The target is a transposase helix-turn-helix domain-containing protein from Cyanophyceae.

Target sequence: MSEILNYIEKNPKETKRLIGLDYEQLQQLMENAVRLHNEKQAELEAKKVRLIAGGGGRKPKLLVKEQIILTLVYLRHMTTFQLLGIQFGVSESTANDMFNYWLPNLRELLPSSLLEQVKKTLPTMK

Starting binder sequence: SKNPYGLSESQVSFALILLARLLKFDLKKGAKAKDVLKAKDRLFKAARKEYGMSDKAIKKTKKRFLKVVGLDN

Predicted complex (target, then binder):
Amino acid sequence: MSEILNYIEKNPKETKRLIGLDYEQLQQLMENAVRLHNEKQAELEAKKVRLIAGGGGRKPKLLVKEQIILTLVYLRHMTTFQLLGIQFGVSESTANDMFNYWLPNLRELLPSSLLEQVKKTLPTMK
Amino acid sequence: SKNPYGLSESQVSFALILLARLLKFDLKKGAKAKDVLKAKDRLFKAARKEYGMSDKAIKKTKKRFLKVVGLDN
């Protein structure tokens, strides 16, 4: 568990300052994000059942919640992926990969009518 | 209208600010400021019309939105 996630759980009133959401908003986002992630992982596993069944057993480098926090920290503070990697105990390239995965997923979790307004004006923004 | 969660005014404001941070990232990747400002106008029109966001909350959130994207005056 990353130090930032542990700090937020022990200091929920500091959440908005650290990541740009208050604690309740973070919990709602986390529930929805974990659900979306699990749905996408289930779809991928259904397509790869035969290839993965003999080789499954990968450990994620960060928990899903930690990956989401990493992404929100970047969006809140506009730090570097190098510093983010140091903070979360992963490589710079791993931090970048987690951000690139979660950025579009966070967009998907936004109210769809609002997201459509952005897509109409910036169609390459996906 | 597509409000799948029945969002409160504060939740709509949060969604708009999260969109601002995402749009700032898109500006860094080459999106044009003109298009981001157009997206802002459409977003706040939808926030008023579809989510009933008050004029006061819109004014406050719009100011913060522009500051976040770096397009404030």

All structures, and the effects of every substitution, are computed predictions rather than measurements.

What does D35M + A46I do to the binder's affinity? In the binder's second helix, Asp35 rests on target Leu122, and Ala46 grazes target Leu114 and Gln117.

Result: Predicted affinity falls, and no reliable pose emerges. Branched isoleucine may crowd a space suited to alanine, though either substitution could be responsible.

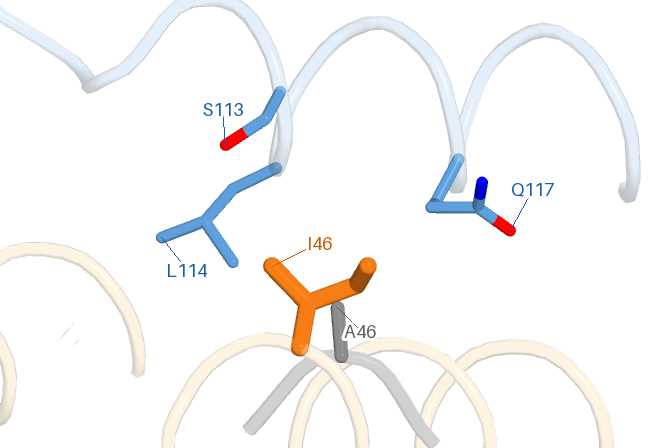
A46I beside target Ser113, Leu114 and Gln117, with the old side chain gray, the new one orange and target residues blue. Here and below, any dashes link polar atoms that lie close in one sampled model; the description keeps to bonds found in a majority of the models.

Is binding impaired by L22R + K28R + Y51V? In the binder's first helix, Leu22 contacts target Leu75, Leu103 and Arg107, and Lys28 meets target Met78. Its second-helix Tyr51 hydrogen-bonds to target Ser113 and leans on Leu114.

Result: Yes, predicted binding is impaired, and the binder's placement is uncertain. Arg22 would bring positive charge among target leucines and beside an arginine, while valine cannot make tyrosine's hydrogen bond.

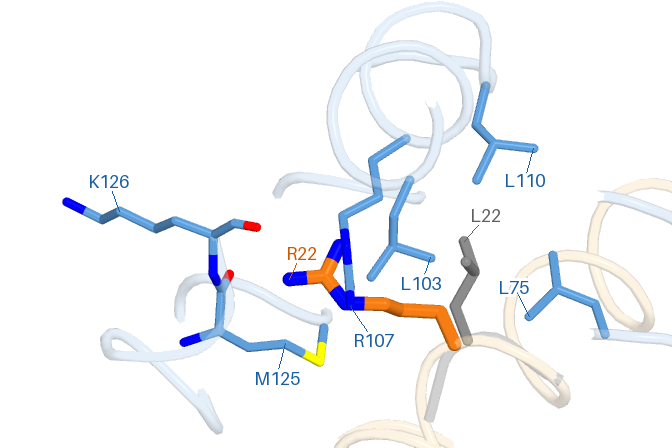
L22R overlaid on the earlier pose, near target Leu75, Leu103 and Arg107.

L19V + L22Q would impair recognition of the target: true? The binder's first-helix Leu19 lies against target Leu110 and Leu114, one turn from Leu22 and its largely hydrophobic contacts.

Result: True; modelled recognition is impaired, with no dependable pose. Shortening one leucine and making the other polar probably weakens their hydrophobic packing.

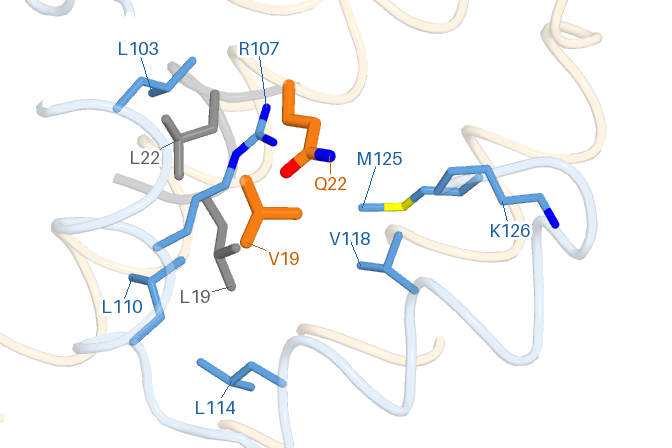
L19V and L22Q near target Leu103, Arg107, Leu110 and Leu114.

How does R42Q + L43W + E50T rate as a modification? Along the binder's second helix, Arg42 contacts target Gln117 and Thr121 near the like-charged Lys120. Binder Leu43 sits against target Leu114, Gln117 and Val118, and binder Glu50 hydrogen-bonds to target Ser113.

Result: Most likely harmful to predicted binding; the complex cannot be modelled with confidence. Tryptophan may be too bulky and threonine too short, outweighing any relief of charge repulsion.

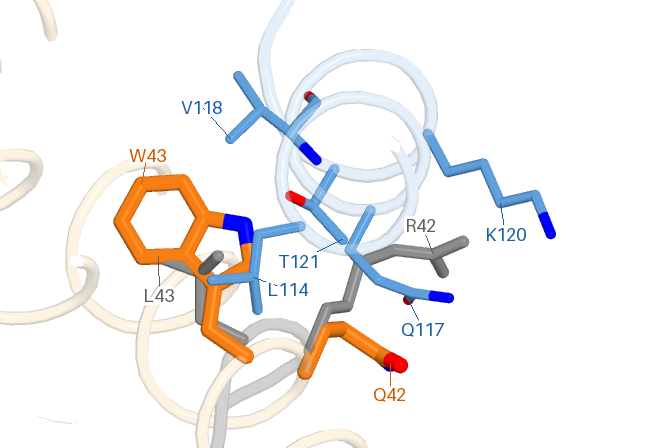
R42Q and L43W beside target Leu114, Gln117, Val118, Lys120 and Thr121.

Following S10P + D26E, how does the binder compare with the best design so far, still the starting sequence? In its first helix, Ser10 brushes target Gln25, while Asp26 forms a salt bridge with target Arg107 and contacts Met125.

Result: It is predicted to bind better, and both substitutions carry forward. Binder Pro10 still skims target Gln25. Binder Glu26 loses the salt bridge but keeps target Met125, which binder Leu22 now also reaches. The contacts offer no clear explanation, though proline may steady the start of the helix.

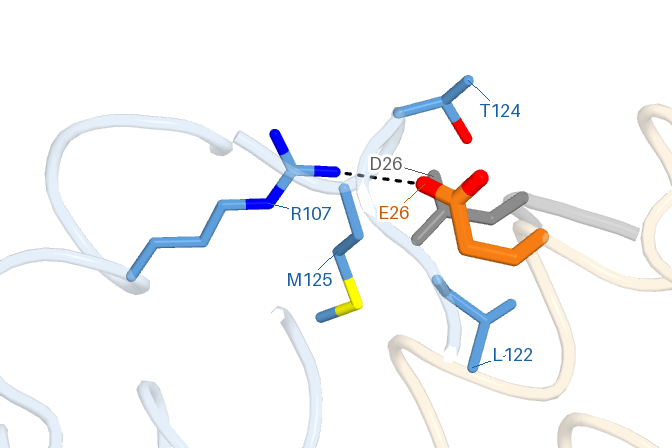
D26E near target Arg107, Leu122, Thr124 and Met125.

What does F14L + L22M do to affinity? The binder's first-helix Phe14 rests on target Leu21 and Gln25, and its Leu22 now contacts target Leu75, Arg107 and Met125.

Result: Predicted affinity rises, and this variant becomes the best design so far. Binder Leu14 keeps the same partners. Binder Met22 leaves target Leu75 but adds Leu103, Leu106 and Leu110, and binder Leu19 reaches target Val118. Flexible, nonpolar methionine may fit this patch more fully, although its effect is not isolated.

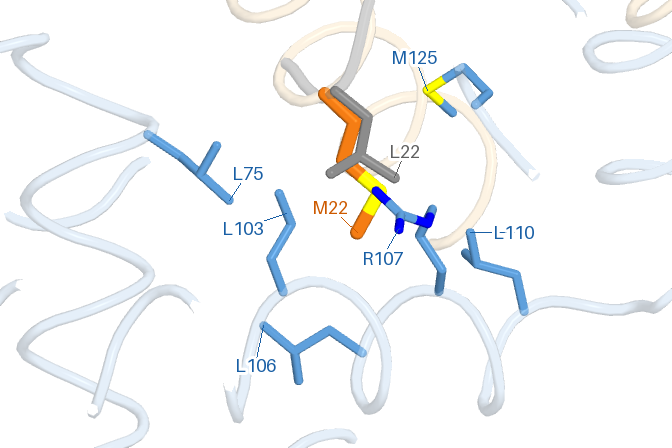
L22M among target Leu103, Leu106, Arg107, Leu110 and Met125.

Is binding impaired by L18N + L19I + F25W? In the binder's first helix, Leu18 contacts target Leu29 and Leu110, and Leu19 contacts target Leu110 and Val118. Binder Phe25 nestles among target Tyr74, Leu75, Met78, Phe99 and Leu103.

Result: Yes, predicted binding is severely impaired. Binder Ile19 trades target Val118 for Leu114, and binder Trp25 trades target Leu75 for Phe81. Binder Asn18 merely grazes target Leu21, so lost hydrophobic packing at 18 is a plausible cause.

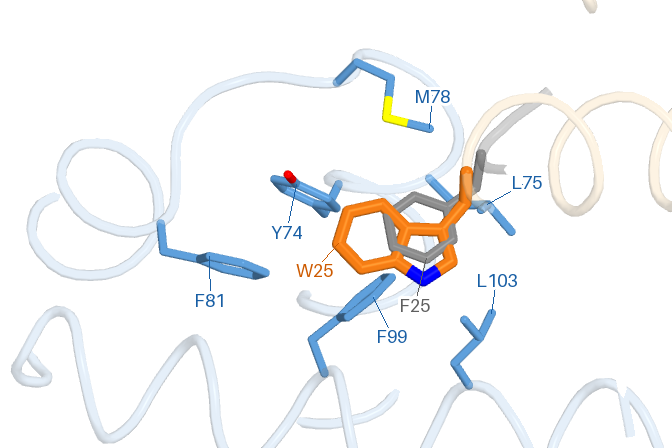
F25W among target Tyr74, Leu75, Met78, Phe81, Phe99 and Leu103.

L7Y + F25K would impair recognition: true? Binder Leu7, in the loop before the first helix, rests on target Pro111, while binder Phe25 occupies the hydrophobic patch around target Phe99.

Result: True; modelled recognition suffers greatly, and the pose shifts. Binder Tyr7 contacts target Leu110 and Pro111 and hydrogen-bonds to the Leu109 backbone, but binder Lys25 only brushes target Asn100. Removing the ring that covered the patch probably costs more than the loop gains.

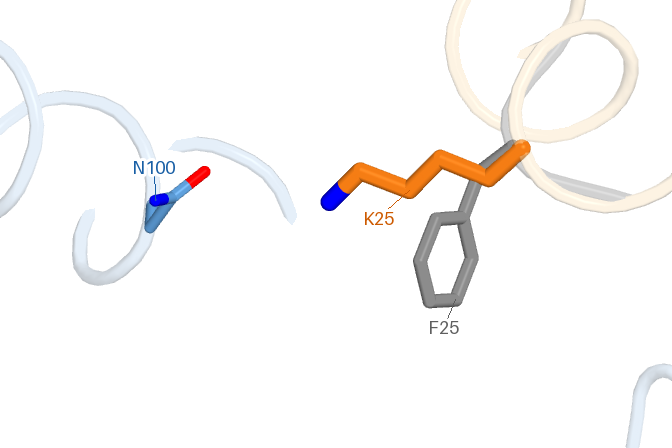
F25K near target Asn100, with the old binder overlaid on the new pose.

How does Q11Y + K38Y rate? The binder's first-helix Gln11 makes glancing contact with target Gln28, and its second-helix Lys38 lies on target Thr121.

Result: Very harmful, by prediction. Binder Tyr11 meets target Leu21 and hydrogen-bonds to the Leu109 backbone, while binder Tyr38 keeps target Thr121. However, binder Arg21 loses target Arg76, and binder Met22 loses target Leu106. The new rings may unsettle the first helix's fit.

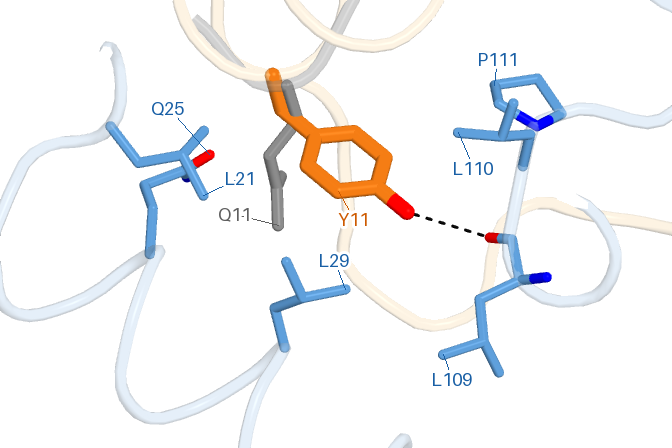
Q11Y near target Leu21, Leu109 and Leu110, with the old binder overlaid on the new pose.

Following Q11D + L23A, how does the binder compare with the best design so far? Its Gln11 sits near target Gln28, and its first-helix Leu23 lightly touches target Val118 and Leu122.

Result: It is expected to bind far worse. Binder Asp11 gains a hydrogen bond to target Gln28, and binder Ala23 skims target Leu122 and Met125. Binder Phe25 loses target Leu75, and binder Asp35 leaves target Leu122. Leu23 may support the surrounding packing more than its light contacts suggest.

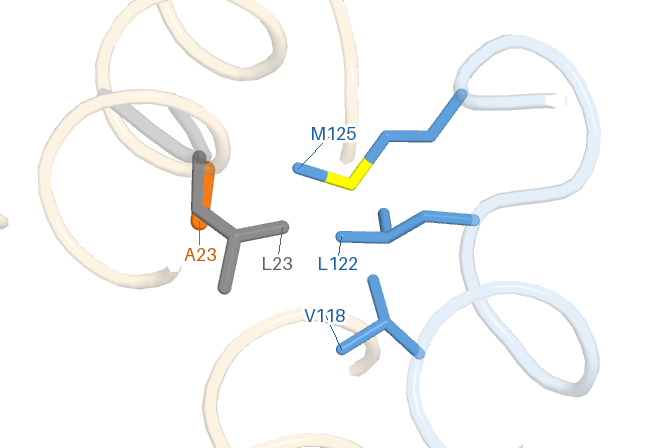
L23A near target Val118, Leu122 and Met125.

What does L23Y + D35E do to affinity? Binder Leu23 borders target Val118 and Leu122, while binder Asp35 contacts target Leu122 and makes a backbone hydrogen bond with Thr121.

Result: Predicted affinity drops sharply. Neither new residue holds a lasting target contact, and binder Met22 loses target Met125, although binder Glu26 gains a salt bridge to target Arg107. The larger side chains may fit poorly around target Leu122.

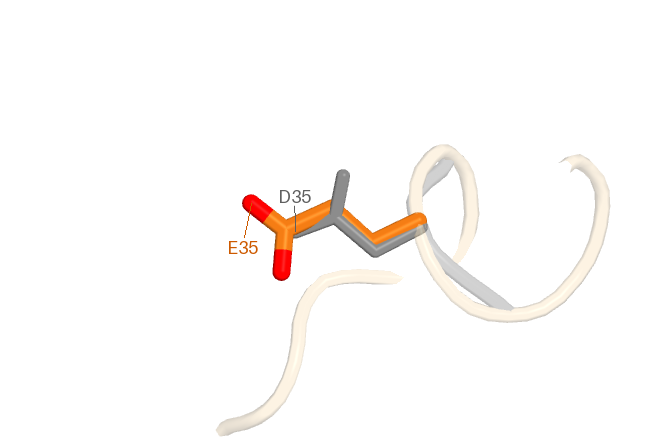
D35E with the old binder overlaid on the new pose and no target residue close enough to draw.

Is binding impaired by L7R + L23E? Binder Leu7 lies on target Pro111, and binder Leu23 sits at the edge of target Val118 and Leu122.

Result: Yes, predicted binding is badly impaired, with no trustworthy pose. Both substitutions put charges beside nonpolar target residues, where shedding water is probably costly.

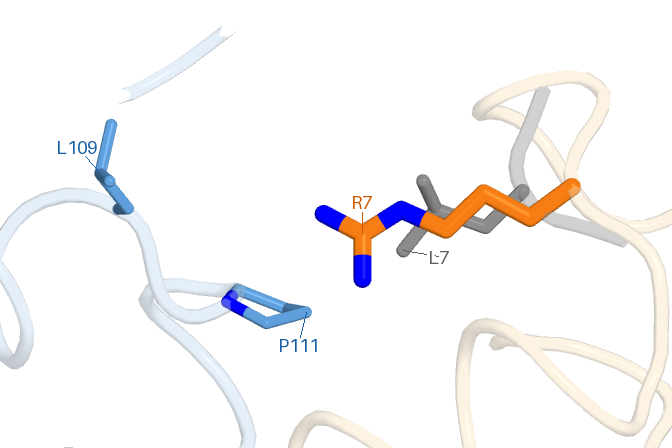
L7R overlaid on the earlier pose, near target Leu109 and Pro111.

L18K + E26F would impair recognition: true? Binder Leu18 contacts target Leu29 and Leu110, and binder Glu26 rests on target Met125.

Result: True; predicted recognition is much poorer, and the pose is uncertain. Like asparagine earlier, lysine at 18 seems ill suited to the target's leucines, though Phe26 may contribute too.

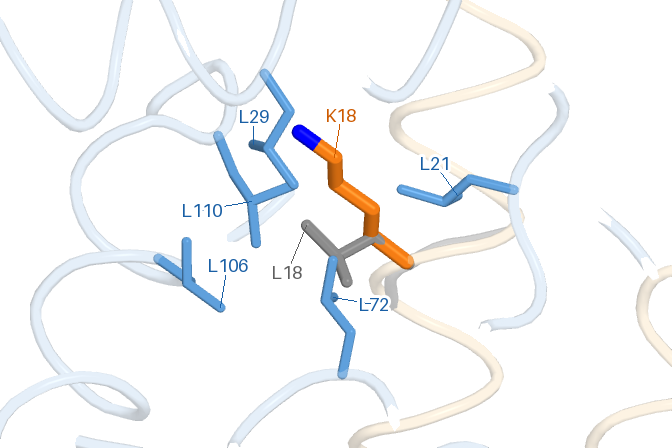
L18K overlaid on the earlier pose, among target Leu21, Leu29, Leu72, Leu106 and Leu110.

How does L16R + F25M rate? The binder's first-helix Leu16 just reaches target Leu114, while its Phe25 covers the patch around target Tyr74 and Phe99.

Result: Most likely very harmful; the prediction yields no reliable complex. Methionine may not replace the ring's broad packing, and arginine could disturb the binder's own fold.

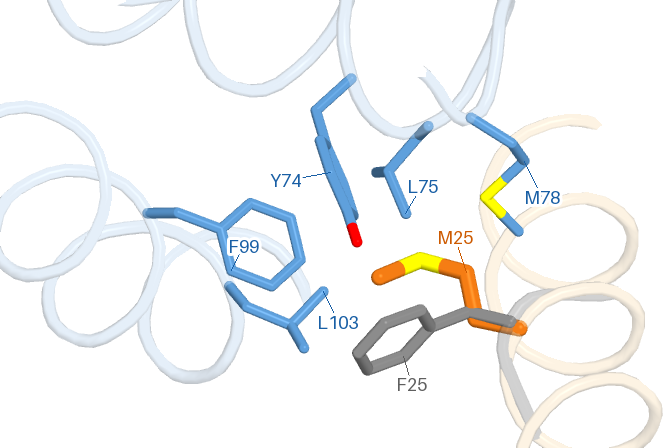
F25M overlaid on the earlier pose, among target Tyr74, Leu75, Met78, Phe99 and Leu103.

Following L14Q + L16K, how does the binder compare with the best design so far? Its Leu14 contacts target Leu21 and Gln25, and its Leu16 grazes target Leu114.

Result: It is predicted to bind far worse, without a settled pose. Making both leucines polar probably removes useful hydrophobic surface. Both variants with a positive charge at 16 lose, but neither tests it alone.

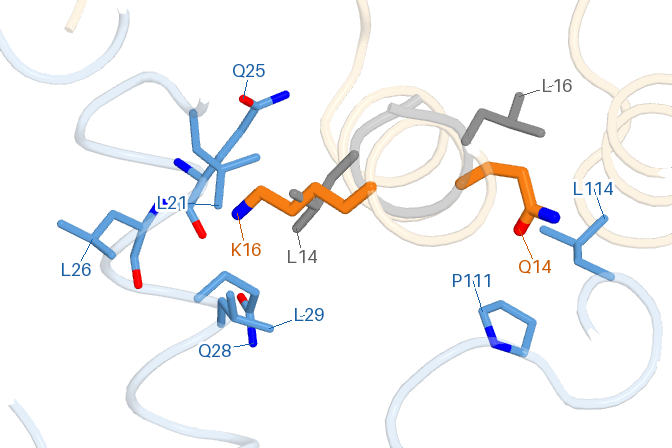
L14Q and L16K overlaid on the earlier pose, near target Leu21, Gln25 and Leu114.

What does L18I + R21H do to affinity? Binder Leu18 contacts target Leu29 and Leu110, while the binder's first-helix Arg21 lies against target Arg76, pairing two positive charges.

Result: Predicted affinity rises, and both substitutions carry forward. The pose shifts: binder Ile18 now contacts target Leu75, Leu103, Leu106, Arg107 and Leu110. Binder His21 settles against target Tyr74, Leu75, Phe99 and Leu103, much of the patch that binder Phe25 covered. Relieving repulsion while seating a ring there may favor the new arrangement.

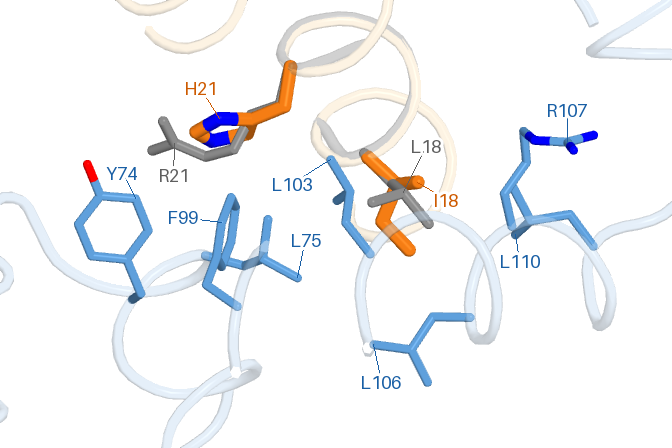
L18I and R21H among target Tyr74, Leu75, Phe99, Leu103 and Leu110, with the old binder overlaid on the new pose.

Is binding impaired by Q11F + M22F + F25K? In the shifted pose, binder Gln11 contacts target Gln25, and binder Met22 contacts target Leu103, Arg107 and Met125. Binder Phe25 rests only on target Leu103.

Result: Not at all; predicted binding is enhanced, and all three substitutions are kept. Binder Phe22 retains methionine's partners and adds target Pro104, possibly improving the packing. Binder Phe11 skims target Leu21 and Leu110, and binder Lys25 brushes target Asn100 and Leu103. F25K belonged to a much poorer variant earlier; it is probably tolerated now because binder His21 covers the aromatic patch.

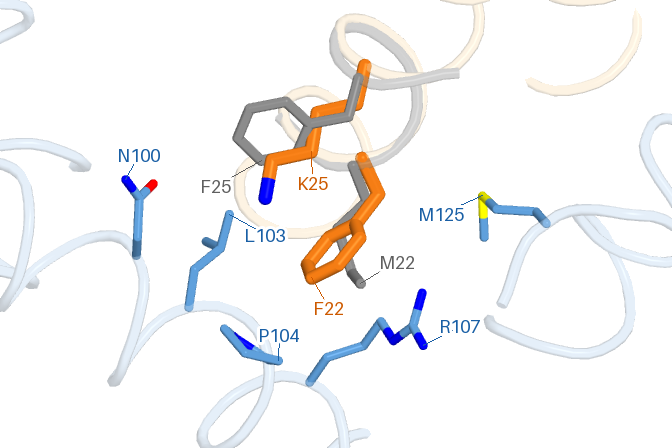
M22F and F25K near target Asn100, Leu103, Pro104, Arg107 and Met125.

This last variant is the best overall, with a confidently modelled interface and far better predicted binding than the start. It carries S10P + Q11F + F14L + L18I + R21H + M22F + F25K + D26E.

Final binder sequence: SKNPYGLSEPFVSLALIILAHFLKKELKKGAKAKDVLKAKDRLFKAARKEYGMSDKAIKKTKKRFLKVVGLDN

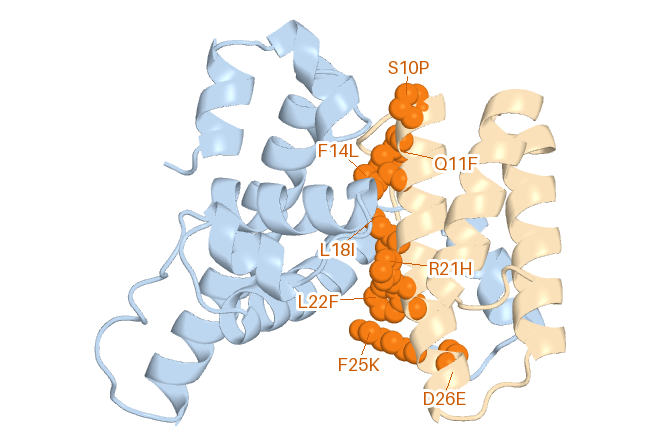
The final complex, with the target pale blue, the binder pale orange and side chains that differ from the start as orange spheres.

The predictions favor a binder whose first helix lays nonpolar side chains along target Leu72, Leu75, Leu103, Leu106, Leu110 and Leu114. Binder Leu14, Ile18 and Leu19 supply these, with methionine or phenylalanine at 22 reaching toward target Met125. The target's Tyr74 and Phe99 patch appears to want a ring, from binder position 25 in the earlier pose or 21 in the final one.

On the second helix, the predictions favor keeping binder Leu43 against target Leu114 and Val118, a small residue at 46, and Glu50 and Tyr51 hydrogen-bonded to target Ser113. They disfavor polar or charged residues at binder positions 14, 16, 18 and 22, and replacing Leu7, Leu23 or Asp35. An added hydrogen bond or salt bridge does not appear to make up for lost packing. Because every variant combines substitutions, each preference for a single position remains an inference.